Designing an antibody Fv against a Coriobacteriia CDP-alcohol phosphatidyltransferase

The target, a CDP-alcohol phosphatidyltransferase from Coriobacteriia or possibly one domain of it: MGVQAEEVLEVGSFDEFANYLRANTRVFMELGDKTYYLTHTDGYWRAQDCSELNDKGHFVDCSELVPTLNELLGLAWLDGKSVEDVFADAKFYKSIQE

The starting antibody Fv: VH: EVQLVESGGGLVKPGGSLRLSCAASGFTRLLLPMHWVRQTPEKRLEWVATISGSGSKTYFPDSVKGRFTISRDNAKNSLYLQMNSLRAEDTAVYYCARESFPSSSSDISAMDVWGQGTTVTVSS VL: DIVMTQTPLSLSVTPGQPASISCKSSQRLLDDDGKTRLNWYLQKPGQSPQLLIYYVSNRASGVPDRFSGSGSGTDFTLKISRVEAEDVGVYYCMQDYSVPFTFGGGTKVEIK

Predicted structure:
Amino acid sequence: MGVQAEEVLEVGSFDEFANYLRANTRVFMELGDKTYYLTHTDGYWRAQDCSELNDKGHFVDCSELVPTLNELLGLAWLDGKSVEDVFADAKFYKSIQE
Amino acid sequence: EVQLVESGGGLVKPGGSLRLSCAASGFTRLLLPMHWVRQTPEKRLEWVATISGSGSKTYFPDSVKGRFTISRDNAKNSLYLQMNSLRAEDTAVYYCARESFPSSSSDISAMDVWGQGTTVTVSS
Amino acid sequence: DIVMTQTPLSLSVTPGQPASISCKSSQRLLDDDGKTRLNWYLQKPGQSPQLLIYYVSNRASGVPDRFSGSGSGTDFTLKISRVEAEDVGVYYCMQDYSVPFTFGGGTKVEIK
């Protein structure tokens, strides 16, 4: 029994999710069998796939860097869909097993 | 809490093979990169291998490329290092290590959990 | 390969006195995300390496604030403001800017 979702983010709406992310700057998104990391670093938002590494040995960026959260949430990096588009199908976590 | 325990070290002759294992406990659903780092008798630290969380990508320095392979069995929370064509300069304590991952309070990305090490001696 | 050069090779420090360790990389370590990928590790006698500092200056969890990291470009420094007995061991800088990841040669710190 791995992480029992003790770090699960329970939100009732996309607006509630967006408010959480704006205040906390980090969230994990599980969609299908993939887990993505949505984060703000150095003035930009991005999405990463932490199960994959690039040629330098770092986590793969799944999205371009964008300056605002609203831009990230509307960016169509999920096979032509955005985080907003997939919100109902995704599960979110505040933190993954430390 | 994540804990890592290495095993499989021993004495082997040049040209021989060993398979090291790293058993992990406390792993999460997020599959993080894992690493092997060795420490020579002279106390130098040398990165030896990295495998992505999915296992799809592997990385090695030139000193071991072609001789060592790294694999993981995520169902068993286990990491392996297959060492072939061993040489005297491969003599070291071998550590497995896990890549840290950012939390709500930290954007860390570094090898932050290390095992206790297993000793490999390559000698005639 | 990125070469990491540490100086000095060893330090003998009176308890309560400061210590400073230098690490020089053969190239800049600034990544695309604005992070400089320079880490410091401590290996205490009989123990595995432990992470002290990441991204040049950020202390890992549980690391006392007497440890501080600084630097820019290719020149980095680890400082211990007041050395304590538990700080003895070998300190390594390390770059994870790109594979192959490389460590400095180590600096042994002793109490004297």
């Amino acid at each position: 029994m791995g992480v029992q979702a003790e770090e699960v983010l329970e939100v009732g709406s996309f607006d509630e999710f967006a408010n959480y992310l704006r205040a906390n700057t980090r969230v994990f998104m599980e969609l299908g069998d993939k887990t993505y990391y949505l984060t703000h670093t150095d003035g930009y938002w991005r999405a990463q796939d932490c199960s994959e590494l690039n040629d330098k040995g770092h986590f793969v960026d799944c999205s371009e860097l964008v300056p605002t959260l609203n831009e990230l949430l509307g960016l169509a990096w999920l096979d032509g869909k955005s985080v907003e588009d997939v919100f109902a199908d995704a599960k979110f976590y505040k933190s993954i097993q430390e | 809490e994540v804990q890592l325990v290495e095993s499989g070290g021993g004495l082997v002759k040049p040209g021989g093979s060993l398979r090291l294992s790293c058993a992990a406990s406390g792993f999460t659903r997020l599959l993080l990169p894992m690493h092997w780092v060795r420490q020579t008798p002279e106390k130098r630290l040398e990165w030896v291998a990295t495998i992505s969380g999915s296992g799809s990508k592997t990385y090695f320095p030139d000193s071991v490329k072609g001789r060592f392979t790294i694999s993981r069995d995520n169902a068993k929370n286990s990491l392996y290092l297959q060492m072939n064509s061993l040489r005297a300069e491969d003599t070291a304590v071998y550590y497995c290590a896990r890549e840290s991952f950012p939390s709500s309070s930290s954007d860390i990305s570094a090898m932050d959990v290390w095992g206790q090490g297993t000793t490999v001696t390559v000698s005639s | 390969d990125i070469v990491m050069t540490q100086t000095p090779l060893s330090l003998s420090v009176t308890p309560g006195q400061p210590a400073s360790i230098s690490c020089k990389s053969s190239q800049r370590l600034l990544d695309d995300d604005g992070k400089t990928r320079l880490n410091w590790y401590l290996q205490k006698p009989g123990q595995s390496p432990q992470l002290l500092i990441y991204y040049v200056s950020n202390r890992a969890s549980g690391v006392p604030d007497r440890f501080s990291g600084s630097g820019s470009g290719t020149d980095f420094t680890l400082k211990i403001s007041r050395v304590e007995a538990e700080d003895v061991g070998v300190y390594y800088c390390m770059q994870d800017y790109s594979v192959p990841f490389t460590f400095g040669g180590g600096t042994k710190v002793e109490i004297k």

The site combines strands, carrying target F28, Y37 and F59, with a loop running from target C50 to H58. The heavy chain covers the strands and the beginning of the loop, while the light chain meets target K56, H58 and R46. Antibody residues are called heavy or light, and numbering is sequential along each chain, not by an antibody scheme.

None of these designs has been made or tested; all structures and binding effects are predictions. Each trial mutates the best design so far, called the reference, and is compared with it.

What happens with heavy R29→Y, light D33→Y and light S98→W together? Heavy R29 forms a salt bridge with target E30 and hydrogen-bonds to target Y93, light D33 pairs with target R46, and light S98 rests against target K56. Predicted affinity is lower, and the complex cannot be modelled reliably. Trading charge pairs for bulky rings is a plausible cause, though no one mutation can be blamed.

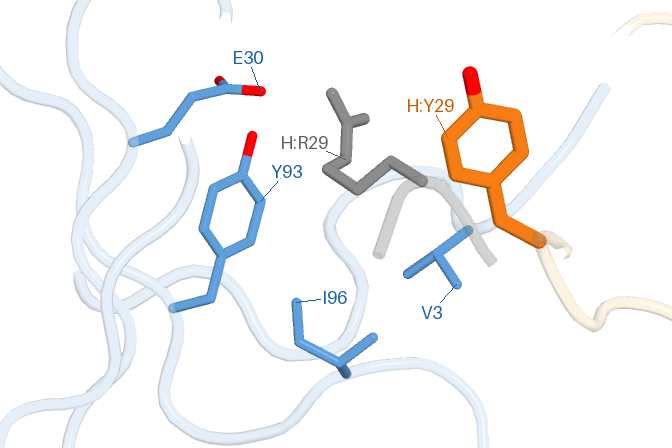
Heavy R29→Y, laid onto the earlier pose near target E30 and Y93, with the old side chain gray, the new one orange and target residues blue. Only one of the repeated predictions is pictured each time, with dashes for its possible hydrogen bonds; the description keeps to bonds found in a majority of the models.

How does the design take heavy P33→L, S56→V and S104→T? Heavy P33 sits against target L53 and F59, heavy S56 hydrogen-bonds to target E52, and the backbone of heavy S104 bonds to target R26. The set is computed to be very unfavorable. No dependable structure emerges to show which change matters.

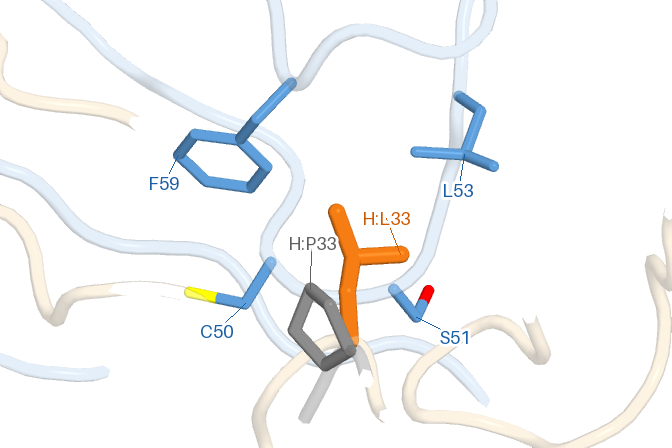
Heavy P33→L beside target L53 and F59.

What about heavy T28→R, R29→V and S103→L? Heavy T28 touches target Q97, heavy R29 holds target E30 and Y93, and the heavy S103 backbone bonds to target R26. The combination is predicted to be harmful. Heavy L103 keeps that bond and adds packing, but heavy V29 has no lasting contact and heavy R28 only grazes target E30 and Y93. The pose shifts, and heavy K57 loses its salt bridge to target D55. An arginine one position over seems a poor substitute for the original.

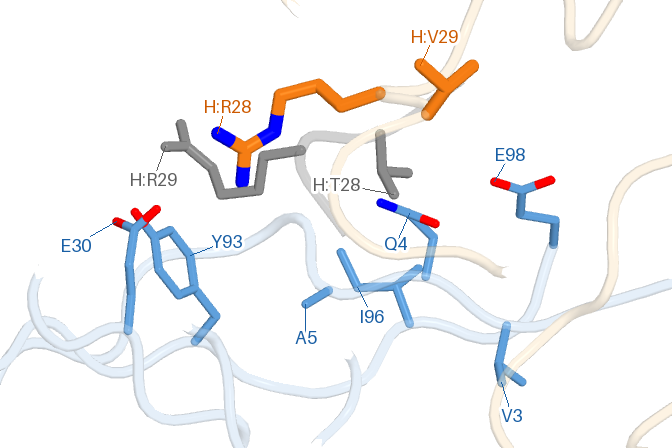
Heavy T28→R and R29→V near target Q4, E30 and Y93.

What does heavy F101→I do to a position that lies against target F28, C50 and F59? Predicted affinity is about the same, and the mutation is not kept. Isoleucine meets target F28 and Y37 in a shifted pose, while heavy I108 picks up target Y37 and F59. The heavy K57 salt bridge is lost, but the hydrophobic patch appears able to repack.

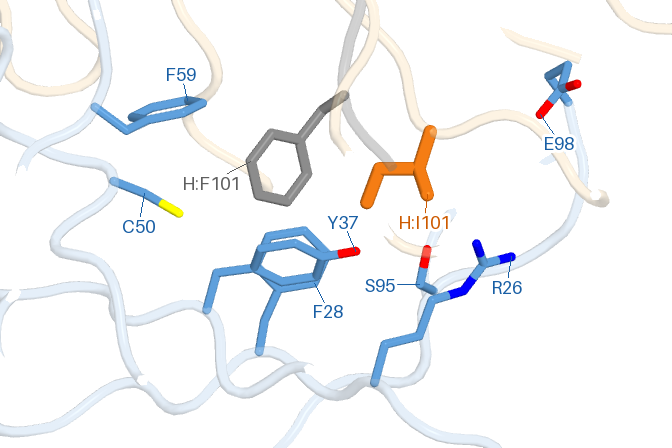
Heavy F101→I among target F28, Y37, C50 and F59.

How does heavy S54→F fare? The serine nestles against target S51, hydrogen-bonding to its backbone and to target E52. The mutation is computed to be unfavorable, and the pose becomes uncertain. Phenylalanine has no hydroxyl and is probably too large for this close, polar contact.

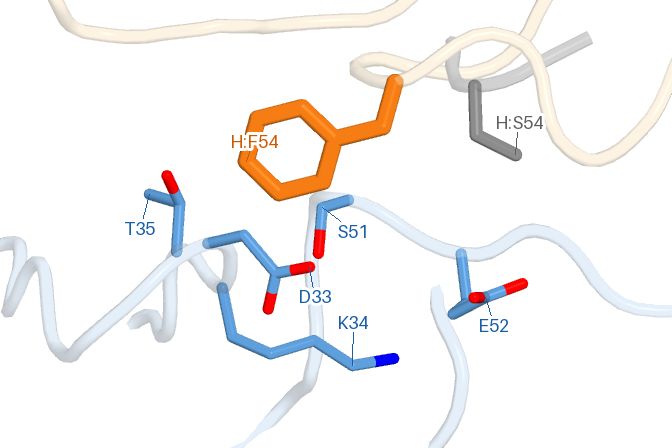
Heavy S54→F near target T35, S51 and E52.

What follows from heavy L30→I, heavy S106→N and light Y97→K? Heavy L30 skims target F28, T35, C50 and I96, and heavy S106 skims target R26. Light Y97 lies along target K56, its backbone bonded to target H58. Predicted affinity is lower, with no trustworthy pose. A lysine beside target K56 could be repelled, but this trial does not isolate it.

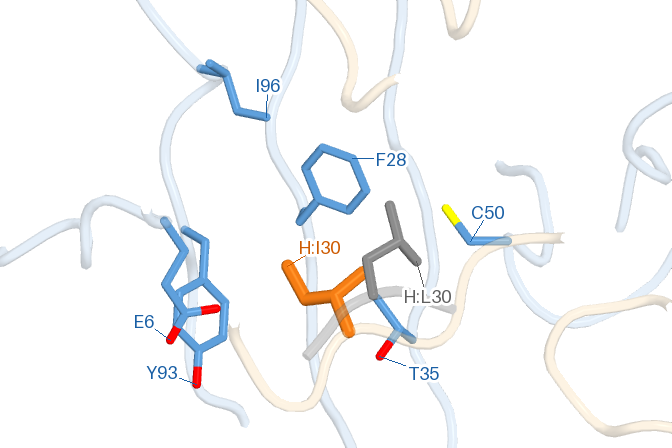
Heavy L30→I near target F28, T35, C50 and I96.

What is the effect of light V99→E, where valine presses against target K56 and their backbones share a hydrogen bond? It is predicted to be harmful, and the antibody cannot be placed with confidence. Although glutamate can pair with lysine, this position may need nonpolar packing more than a complementary charge.

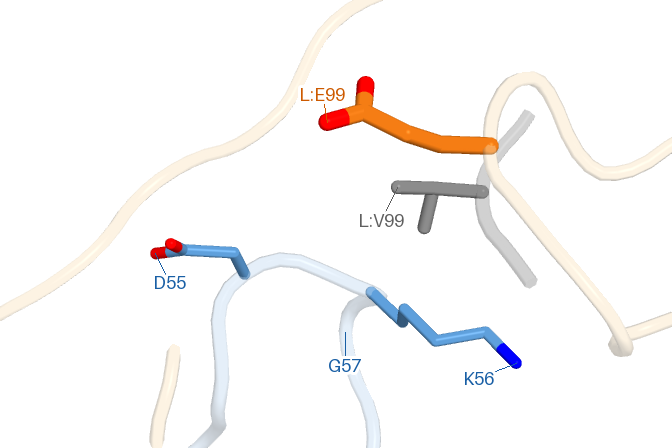
Light V99→E beside target D55, K56 and G57.

Where do heavy F27→P, heavy I51→M and light Y97→V lead? Heavy F27 has no regular target partner, heavy I51 brushes target L53, and light Y97 engages target K56 and H58. The result is computed to be unfavorable, and no clear pose is found. Losing the tyrosine ring or distorting a loop with proline could each contribute.

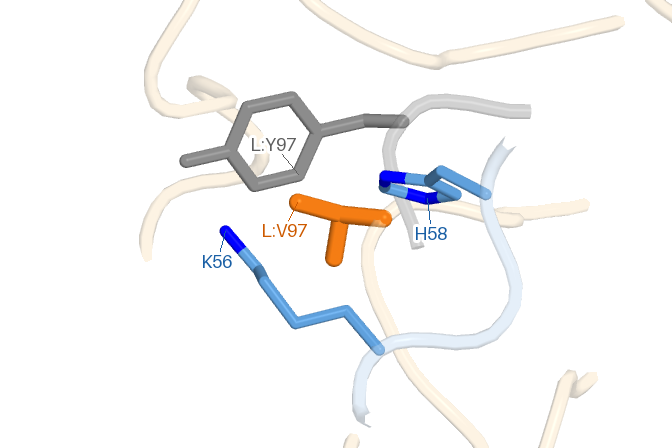
Light Y97→V beside target K56 and H58.

Does heavy L30→R matter, given the leucine's faint contact with target F28, T35, C50 and I96? It is predicted to be harmless but no gain, so the starting design remains the reference. Arginine forms salt bridges with target E6 and E30 and leans on target T35 and I96. The cost of desolvating and ordering a long, charged side chain may cancel these additions.

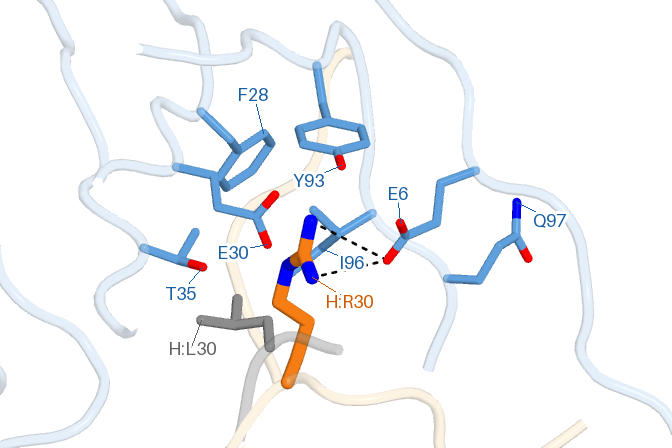
Heavy L30→R among target E6, E30, T35 and I96.

And heavy F101→M, which replaces the ring touching target F28, C50 and F59? Predicted affinity is essentially unchanged, and phenylalanine stays. Methionine contacts target F28 and I96, while heavy K57 loses its salt bridge. Taken with the isoleucine result, this suggests that hydrophobic bulk matters more here than aromaticity.

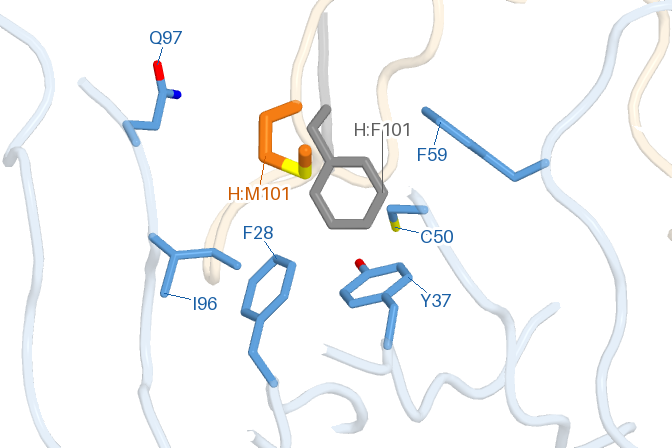
Heavy F101→M among target F28, C50, F59 and I96.

What comes of light R37→Y, where arginine rests on target H58? Predicted affinity is higher, and this variant becomes the reference. Tyrosine rests on the same histidine, and light Y97 gains a hydrogen bond to target K56. A neutral ring may suit histidine better, while also removing positive charge from a region that faces basic target residues.

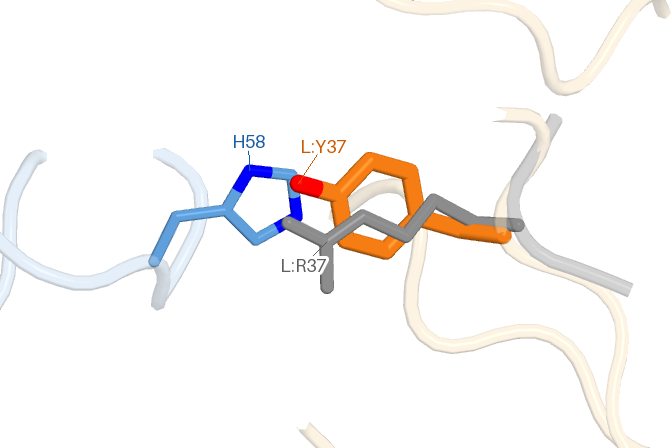
Light R37→Y beside target H58.

How does light S98→R play out, with the serine lying against target K56? It is computed to be unfavorable. Arginine still touches the lysine but brings a like charge close to it. The hydrogen bond from light Y97 to target K56 disappears, as does some heavy-chain packing. Repulsion is the likely reason.

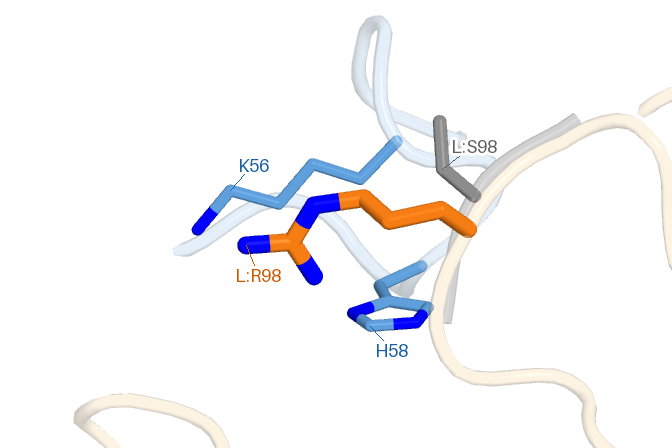
Light S98→R near target K56 and H58.

What does light Y97→T do on its own? The tyrosine now packs against and hydrogen-bonds to target K56, while its backbone bonds to target H58. Predicted affinity is lower. Threonine keeps only the backbone bond, light V99 loses its packing, and light D33 loses its salt bridge to target R46. The tyrosine side chain probably helps seat the light chain, which fits the earlier sets containing lysine or valine here.

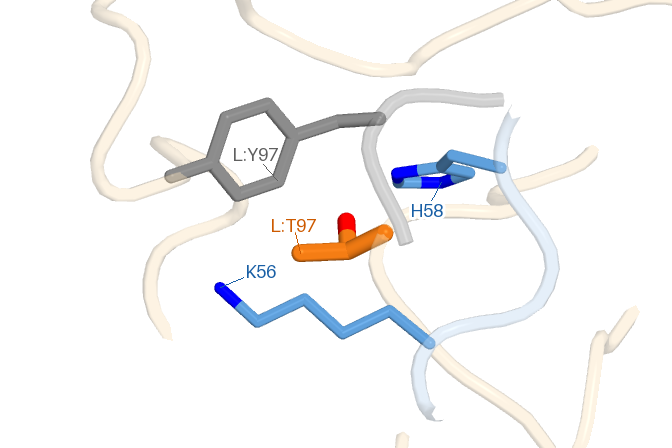
Light Y97→T beside target K56 and H58.

What about heavy L30→G, S105→G and S109→V? In this reference heavy L30 contacts target T35 and I96, while heavy S105 and S109 just reach target R26 and F59, respectively. Predicted affinity is much higher, and all three join light Y37 in the new reference. The backbones of heavy G30 and R29 hydrogen-bond to target E98, and heavy L31 settles against target T35 and bonds to the backbone of target S51. Heavy G105 and V109 make little or no contact, and heavy P102 and S104 give up contacts with target Y37 and R26. Glycine at heavy position 30 may let its loop lie closer to the target, but the credit belongs to the set.

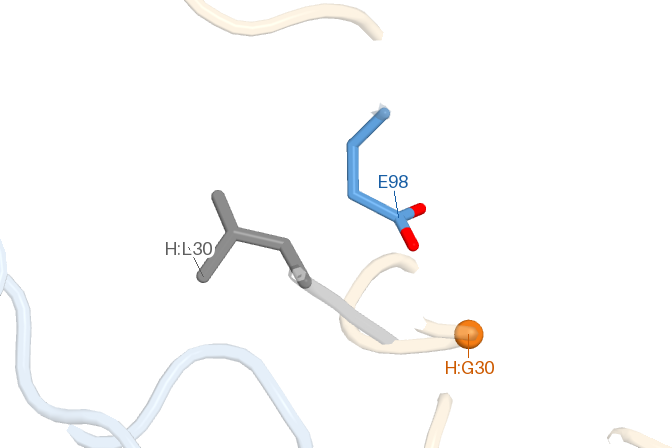
Heavy L30→G near target E98, with the old binder laid onto the new pose.

Does heavy T50→D make a difference, when the threonine only grazes target L53? It is predicted to be very harmful. Aspartate makes faint contact with target L53 and G57, heavy K57 loses its salt bridge to target D55, and heavy Y59 loses its bond to the target L53 backbone. An unpaired charge beside a hydrophobic contact probably unsettles its neighbors.

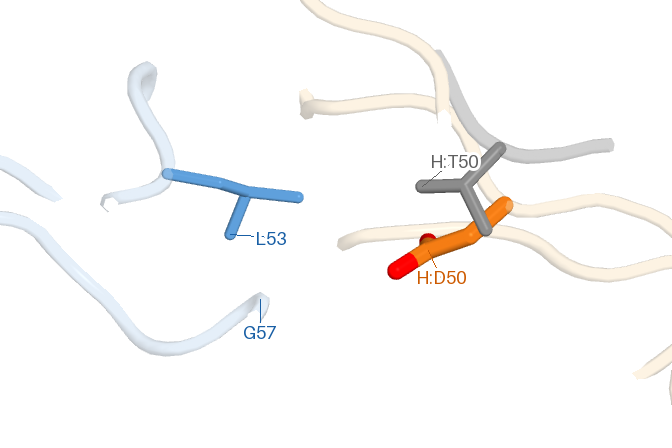
Heavy T50→D near target L53 and G57.

How do heavy L31→I, heavy F101→I and light F101→Y fare together? Heavy L31 touches target T35, I96 and E98, with backbone bonds to target S51 and E98. Heavy F101 now spans target F28, Y37, C50, I96 and E98, and light F101 covers target G57. The set is computed to be strongly unfavorable. Light Y101 gains a bond to the target G57 backbone, but heavy I31 lacks the leucine's backbone bonds, heavy I101 reaches only target F28 and I96, and heavy R29 and R98 lose hydrogen bonds to target E98. A loosened hold on that glutamate may be responsible. Heavy F101→I was neutral alone, but on a different reference, so its share is unknown.

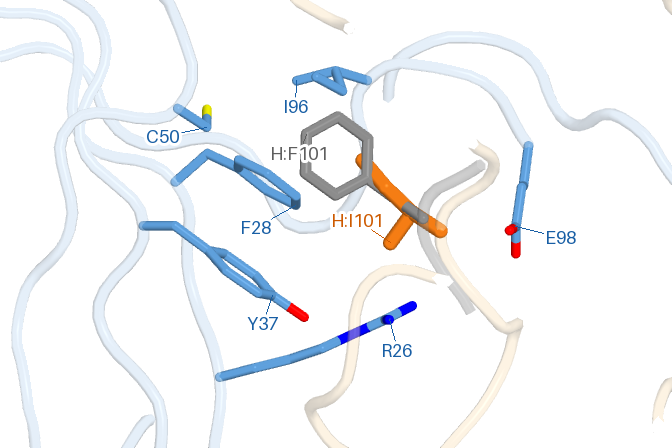
Heavy F101→I among target F28, Y37, C50, I96 and E98.

What happens with light K35→T? The lysine forms a salt bridge with target D42 and both touches and hydrogen-bonds to target T41. Predicted affinity is much lower. Threonine scarcely reaches target T41, and some heavy-chain packing is lost too. The position appears to need lysine's length, its charge or both.

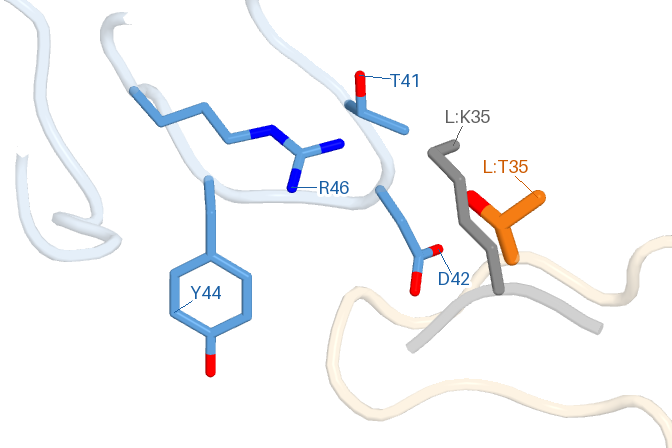
Light K35→T near target T41, D42, Y44 and R46.

What results from heavy G30→A, heavy S103→T and light D96→Y? The backbones of heavy G30 and light D96 bond to target E98 and H58, respectively, and heavy S103 brushes target R26. The combination is predicted to be very harmful. Light Y96 keeps its backbone bond, but heavy positions 29 to 31 lose theirs to target E98, and heavy L31 also loses its bond to target S51. Even a methyl group may disturb the loop shape that glycine allows, although the other mutations could contribute.

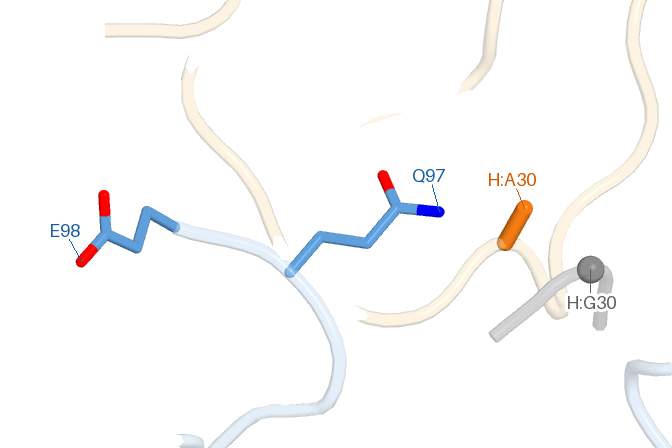
Heavy G30→A near target Q97 and E98.

The best design overall carries light R37→Y with heavy L30→G, S105→G and S109→V. Its predicted affinity is much higher than the starting design's, and its interface is modelled with confidence.

Its sequence: VH: EVQLVESGGGLVKPGGSLRLSCAASGFTRGLLPMHWVRQTPEKRLEWVATISGSGSKTYFPDSVKGRFTISRDNAKNSLYLQMNSLRAEDTAVYYCARESFPSSGSDIVAMDVWGQGTTVTVSS VL: DIVMTQTPLSLSVTPGQPASISCKSSQRLLDDDGKTYLNWYLQKPGQSPQLLIYYVSNRASGVPDRFSGSGSGTDFTLKISRVEAEDVGVYYCMQDYSVPFTFGGGTKVEIK

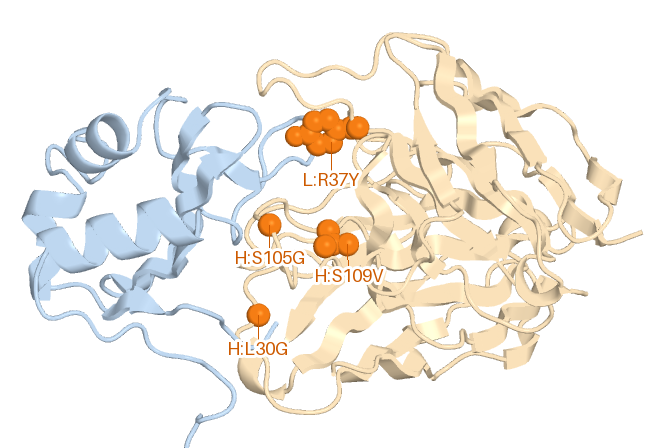
The final complex, with the target pale blue, the binder pale orange and side chains that differ from the start as orange spheres.

On the heavy chain, the predictions favor arginine at position 29 for target E6, E30 and Y93, followed by glycine and leucine, in a stretch whose backbone reaches target E98 and S51. That evidence comes from combined mutations, with heavy G105 and V109 arriving alongside heavy G30. Heavy position 101 suits a sizable hydrophobic side chain against target F28, and heavy position 54 a small polar one beside target S51 and E52. Heavy P33, K57 and Y59 complete the modelled hold on target L53 to D55.

On the light chain, the predictions favor tyrosines at positions 37 and 97 for target H58 and K56, valine at 99, and lysine at 35 for target T41 and D42. They argue against positive charge at light 98, acids at light 99 or heavy 50, and a bulky ring at heavy 54. Added salt bridges do not by themselves raise predicted affinity, and even a position with little direct contact can be costly to change.